User: The target is an HTH luxR-type domain-containing protein from Gordonibacter.

Target sequence: MSSKPSGEPKRADTPWRRTCRGIAELYKLSPRETEIFFLIAKGRNAEYVQQKLVISMHTAKTHIANIYHKLGVHSSQEMLSLIEMFREEDIKSQKQD

Starting nanobody, numbered sequentially: EVQLVESGGGLVQAGGSLRLSCVASGIDIISSLMAWYRQPPGNERDWVATIHGDVTRYADSVKGRFTVSRDNAKNTLYLQMNSLEPEDTATYYCWDYFRNIWGQGTLVTVSS

Computed backbone of the complex, before any changes:
């Protein structure tokens, strides 16, 4: 996809996306893993990742397994719970001060 | 069978330091997301710190003063609390997020 026209603002990250970006940096996901992490954090499966990134199913599943390993989670449910926990903690910290 | 037991609480003067321990039995905490929470008297339970793998996070109110760590050989979670203030007075709990298990708590009282 070509670059955005000059003068048009970038869309601001949603709170969910900001949280996911922070997690990716904190857990040291590679650029490729970060890209895939954003997809699976939205609930996309390996098939979607395969088609979106034009890679094999084996490669997609391998990347997803590596992401899970780096995050210390064992399922998509654990991953989503981790993301929500970080989001809730950030909200509570802001309200405290 | 599965338990988290906090210890190390007590009475300390403002500006002082205290180290809390949370000993886990029946589970291995090295792979889990572990946290410290505190409940000030008459208030809700507040998040203090989280450790998962080598990654730590802290509430803004304790950053630079508190340090969470883990001793894998002893299966023990620690909270080092420095520069304590009266507002740090609370019952401190450790929590295993993935298993949703809480300890019984240890009381910290900081006097002025």
């Amino acid at each position: 996809m070509s670059s955005k026209p000059s003068g048009e603002p970038k869309r601001a990250d949603t709170p969910w996306r900001r949280t996911c970006r922070g997690i990716a940096e904190l857990y040291k996901l590679s650029p490729r893993e970060t890209e895939i992490f954003f997809l699976i954090a939205k609930g996309r499966n390996a098939e979607y990742v395969q088609q979106k990134l034009v890679i094999s199913m084996h490669t997609a599943k391998t990347h997803i397994a590596n992401i899970y390993h780096k995050l210390g989670v064992h399922s998509s449910q654990e991953m989503l719970s981790l993301i929500e926990m970080f989001r809730e903690e950030d909200i509570k910290s802001q309200k405290q001060d | 069978e599965v338990q988290l037991v906090e210890s190390g609480g007590g009475l300390v003067q403002a500006g002082g330091s205290l180290r809390l321990s949370c000993v886990a039995s029946g589970i291995d905490i090295i792979s889990s997301l572990m946290a410290w929470y505190r409940q000030p008297p008459g208030n809700e339970r507040d998040w203090v710190a989280t450790i998962h793998g080598d990654v730590t996070r802290y509430a803004d109110s304790v950053k630079g003063r508190f340090t969470v760590s883990r001793d894998n050989a002893k299966n023990t979670l620690y909270l080092q609390m420095n520069s304590l203030e009266p507002e740090d007075t609370a019952t401190y709990y450790c929590w295993d997020y993935f298993r949703n298990i809480w300890g019984q708590g240890t009381l910290v009282t900081v006097s002025s």

Reply: All structures and binding outcomes here are computational estimates, and none has been measured.

User: What does the nanobody replacement H52Q do?

Reply: It ranks lower than the start, which remains the working design. His52 is in CDR2, but neither version docks reliably, so contacts cannot explain the drop.

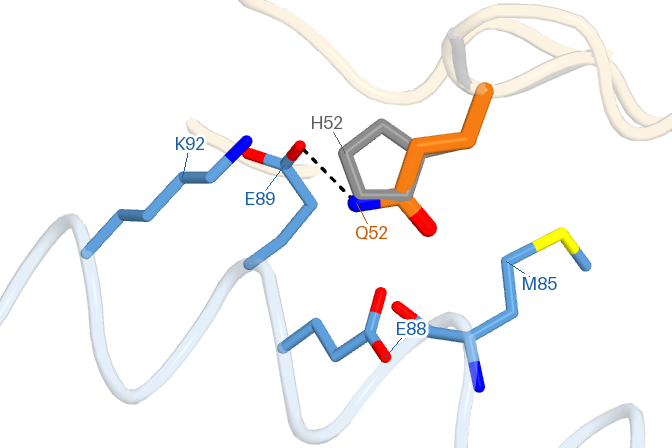
H52Q near target Met85, Glu88, Glu89 and Lys92, overlaid in the variant's pose, with the old side chain gray, the new orange and target residues blue. The close-ups each come from a single predicted structure, whose polar contacts are dashed; the text follows the consensus of the predictions, so the two can differ.

User: And Y97V with F98V?

Reply: Predicted binding is weaker, so both CDR3 aromatics stay. With no trustworthy pose before or after, the cause is unclear.

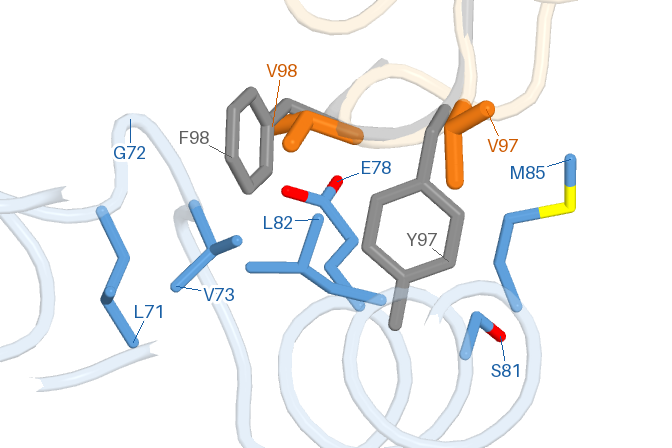
Y97V and F98V, overlaid in the variant's pose, near target Val73, Glu78, Ser81 and Met85.

User: What about H52I with R57V?

Reply: This variant underperforms the start in silico. Two polar CDR2 side chains become hydrophobic, and the nanobody's placement remains too uncertain to interpret.

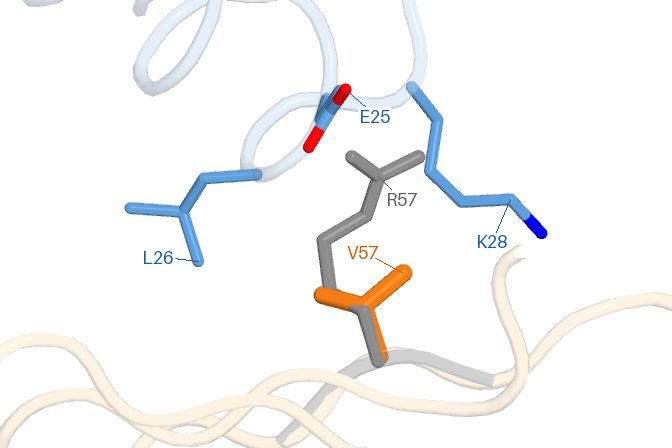
R57V, overlaid in the variant's pose, near target Glu25, Leu26 and Lys28.

User: How does D54S with F98Y fare?

Reply: It also ranks lower and is dropped. CDR2 loses a charge and CDR3 gains a hydroxyl, but there is still no dependable interface to examine.

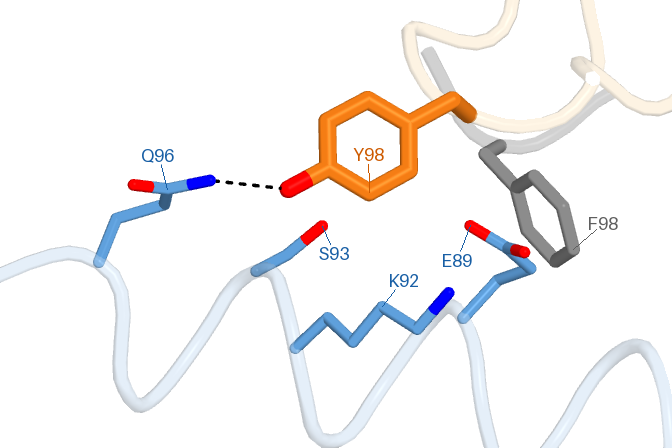
F98Y, overlaid in the variant's pose, near target Glu89, Lys92, Ser93 and Gln96.

User: What happens with A59L?

Reply: Predicted affinity is far higher, and this becomes the working design. The nanobody now adopts a well-defined pose. Yet Leu59, in CDR2, only grazes target Lys92, too little to explain so large a gain. The bigger side chain may act indirectly, perhaps by settling neighbouring binder residues.

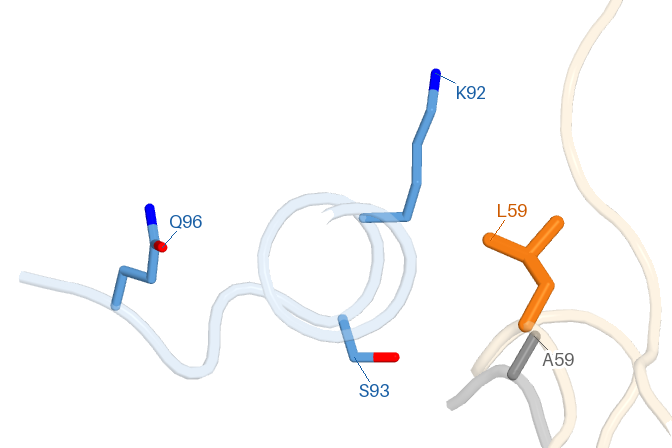
A59L beside target Lys92, Ser93 and Gln96.

User: On that background, what about H52F with R57K?

Reply: The variant is expected to be a far weaker binder, and its pose becomes uncertain. In the working design, His52 hydrogen-bonds to target Tyr27 and the Gly72 backbone, resting against both and Leu82. Binder Arg57 forms salt bridges with target Glu89 and Asp90, lies against Phe86 and hydrogen-bonds to its backbone. Phenylalanine cannot make histidine's hydrogen bonds, and lysine lacks arginine's broad, flat head, so either replacement could be responsible.

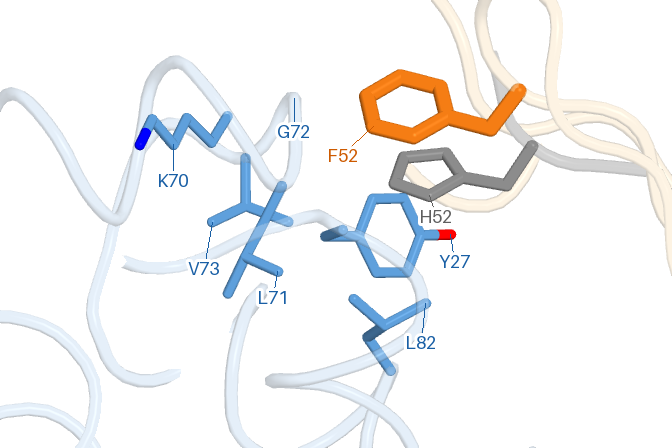
H52F among target Tyr27, Gly72, Val73 and Leu82.

User: And H52S alone?

Reply: It ranks far lower, with no reliable pose. Serine is polar but probably too short to link target Tyr27 and Gly72 while reaching Leu82, suggesting that histidine's size matters too.

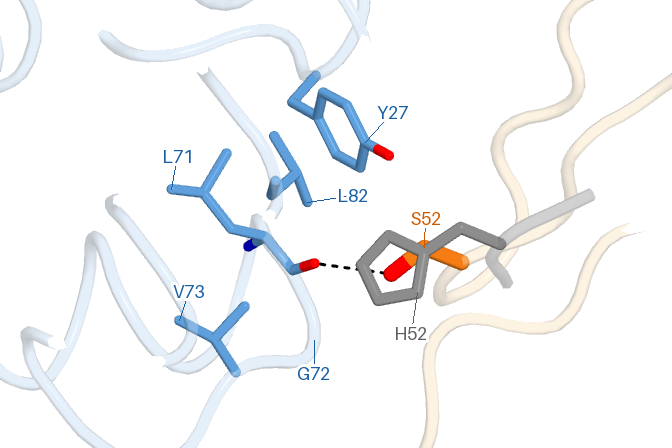
H52S among target Tyr27, Gly72 and Leu82.

User: What does R57P do?

Reply: Predicted binding is much weaker, and the docking becomes uncertain. Proline cannot pair with target Glu89 and Asp90 or donate a hydrogen bond to the Phe86 backbone. It may also distort CDR2, so lost charge need not be the whole cause.

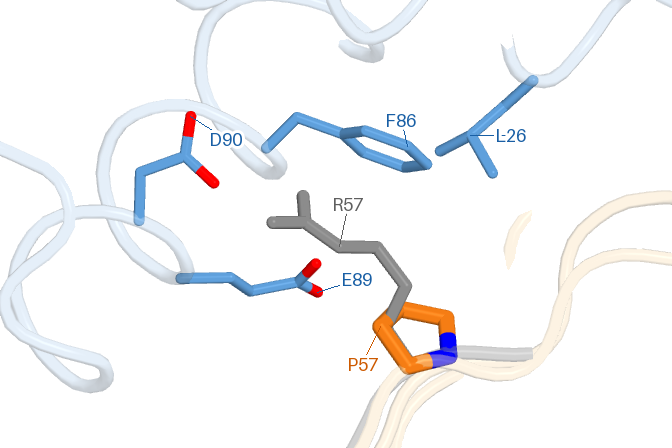
R57P, overlaid in the earlier pose, near target Phe86, Glu89 and Asp90.

User: How about V55Y?

Reply: It underperforms by a wide margin in silico. Val55, in CDR2, nestles against target Leu26, Tyr27 and Phe86, whereas the variant has no settled placement. Tyrosine is plausibly too bulky for this hydrophobic patch.

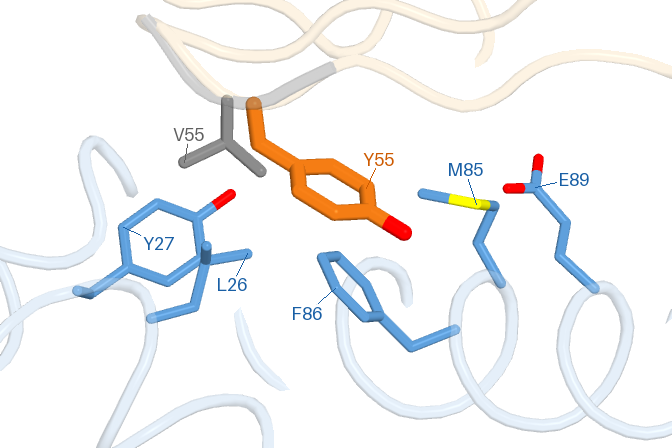
V55Y beside target Leu26, Tyr27 and Phe86.

User: What about Y97S with F98K?

Reply: Predicted affinity is far lower. Binder Tyr97 lies against target Ser81 and Met85, while binder Phe98 covers target Val73, Glu78, Ser81 and Leu82. The new serine only brushes Met85, and the lysine finds no lasting partner.

Elsewhere, binder Leu33 loses target Leu82, binder Tyr37 loses target Met85, and binder His52 loses its hydrogen bond to target Gly72. New packing by binder Arg57 and Trp95, on target Leu26 and Met85 respectively, apparently does not compensate.

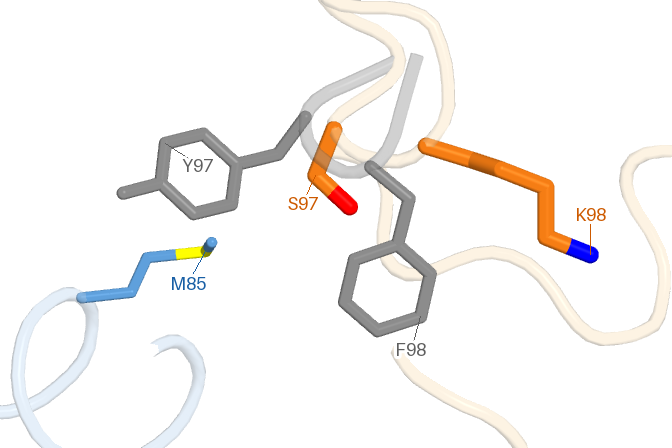
Y97S and F98K, overlaid in the variant's pose, near target Met85.

User: And F98H by itself?

Reply: It too ranks far lower, so Phe98 stays. The histidine merely skims target Glu78, and the same contacts shift elsewhere as in the previous variant. Changing position 98 alone is therefore enough to disturb the interface. Its hydrophobic ring seems to be an anchor that a smaller, polar ring cannot replace.

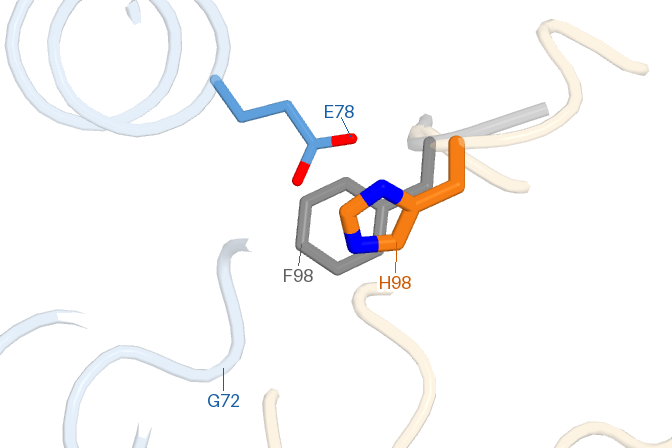
F98H, overlaid in the variant's pose, near target Gly72 and Glu78.

User: What does V55I with Y97T give?

Reply: Predicted binding is stronger, and both replacements join Leu59 in the working design. The contacts do not show why. Binder Ile55 keeps target Leu26 and Tyr27 but loses Phe86, binder Thr97 hardly reaches target Ser81 and Met85, and binder His52 loses target Leu82. Isoleucine may bury more hydrophobic surface, but neither replacement can be credited separately.

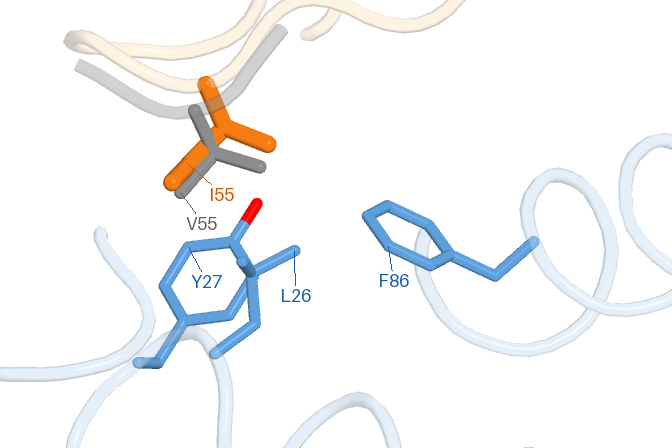
V55I beside target Leu26, Tyr27 and Phe86.

User: How does G53R fare?

Reply: It ranks about the same and is not kept. Gly53, in CDR2, has no consistent contact, whereas arginine hydrogen-bonds to the backbone of target Lys70. The cost of ordering a long side chain may cancel that gain.

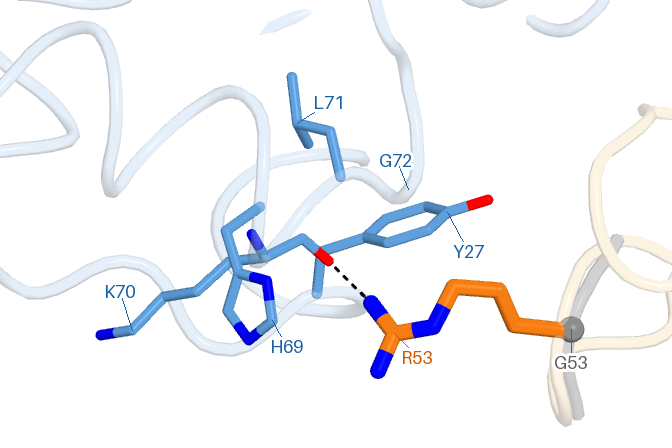
G53R near target His69, Lys70 and Leu71.

User: What about H52Y with I55M?

Reply: This is expected to be a much weaker binder, and it no longer docks convincingly. Tyrosine may be too long to reproduce histidine's hydrogen bonds to target Tyr27 and Gly72, while flexible methionine may fit target Leu26 and Tyr27 less snugly. Their effects cannot be separated.

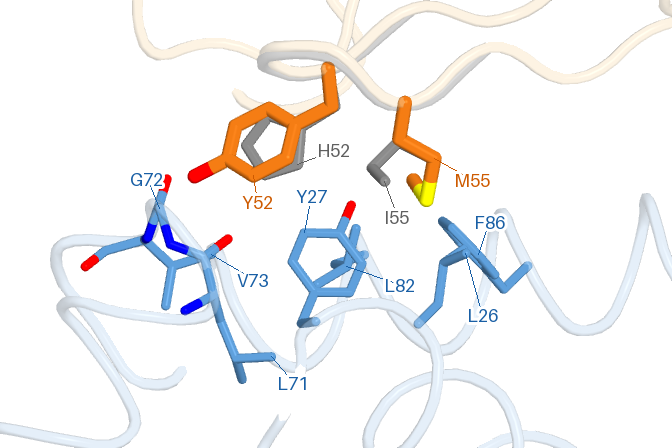
H52Y and I55M, overlaid in the earlier pose, near target Leu26, Tyr27, Gly72 and Leu82.

User: And T97K?

Reply: It outperforms the working design in silico and is carried forward. Where threonine makes only glancing contact, Lys97 lies along target Ser81 and Met85 and forms a salt bridge with Glu84. Lysine seems to suit this helix because its hydrocarbon stem packs while its charged tip reaches the acid. Binder His52 also regains target Leu82, and binder Trp95 picks up target Met85.

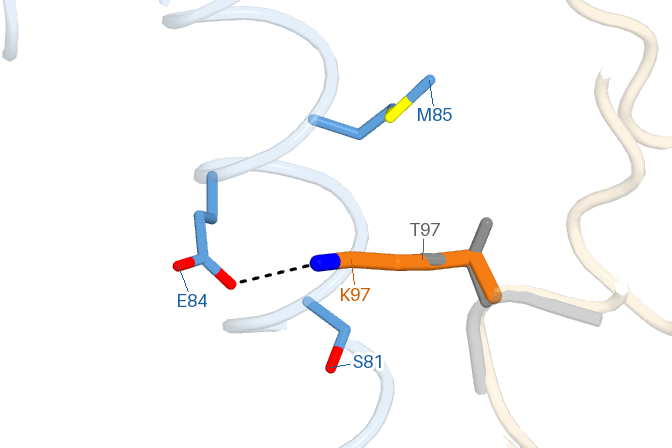
T97K beside target Ser81, Glu84 and Met85.

User: What happens with I55L and F98A?

Reply: Predicted affinity is much lower. Binder Leu55 retains target Leu26 and Tyr27, but binder Ala98 gives up the ring's hold on target Val73, Glu78 and Ser81. Binder Leu33, Tyr37 and His52 lose the same contacts as with F98H, making F98A the likelier cause, though it is not isolated. Binder Arg57, Leu59 and Lys97 gain contacts with target Leu26, Lys92 and Ser81 respectively, evidently too little to offset this.

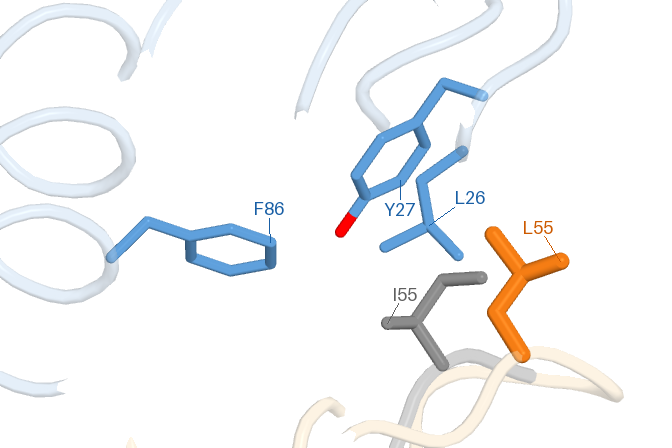
I55L beside target Leu26, Tyr27 and Phe86.

User: And W95Y with F98A?

Reply: That variant ranks far lower. In CDR3, Tyr95 meets target Met85 as tryptophan does, and binder Ala35 gains contact with it too, but Ala98 again holds nothing. The missing phenyl ring is the probable cause, although W95Y may contribute.

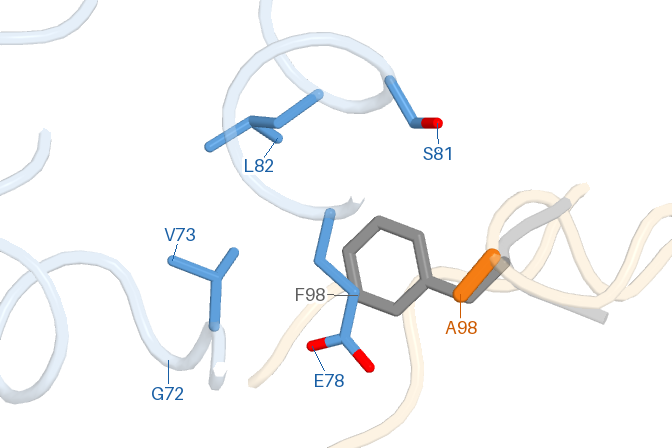
F98A near target Val73, Glu78, Ser81 and Leu82.

User: Which design is best overall?

Reply: The working design with V55I, A59L and Y97K, the last reached through threonine. It ranks far higher than the start and has a confidently predicted interface.

Its sequence: EVQLVESGGGLVQAGGSLRLSCVASGIDIISSLMAWYRQPPGNERDWVATIHGDITRYLDSVKGRFTVSRDNAKNTLYLQMNSLEPEDTATYYCWDKFRNIWGQGTLVTVSS

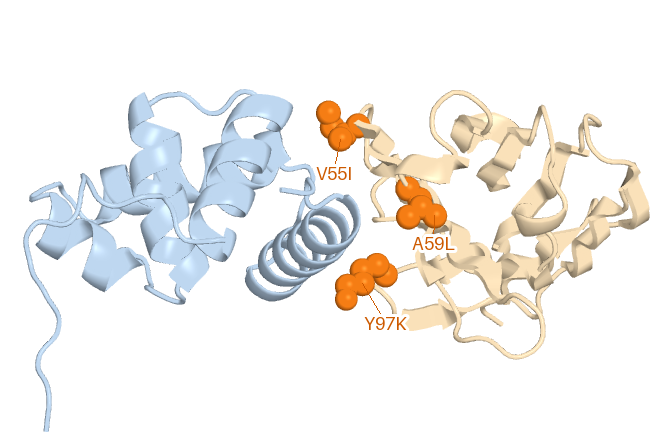
The final complex, with the target pale blue, the binder pale orange and side chains differing from the start as orange spheres.

User: What does this target want from a binder?

Reply: The predictions favor hydrophobic packing combined with well-placed polar contacts. In CDR3, that means phenylalanine at 98 against target Val73, Glu78 and Ser81, and a long, positive lysine at 97 reaching target Glu84. In CDR2, it means histidine at 52 bonding to target Tyr27 and Gly72, a branched aliphatic residue such as isoleucine at 55 against target Leu26 and Tyr27, and arginine at 57 pairing with target Glu89 and Asp90. Leucine at binder position 59 is strongly favored over alanine despite little direct contact.

Around these, binder Leu33, Tyr37 and Trp95 gather on target Met85, and binder Trp47 and Thr50 hydrogen-bond to target Glu89. Framework Asp46 pairs with target Lys92, and framework Asp60 rests on target Ser93. None of these supporting positions is varied alone.

The predictions disfavor small or polar residues at binder position 98, replacing His52, tyrosine at 55 and proline at 57. An extra hydrogen bond, as with G53R, does not by itself ensure higher predicted affinity.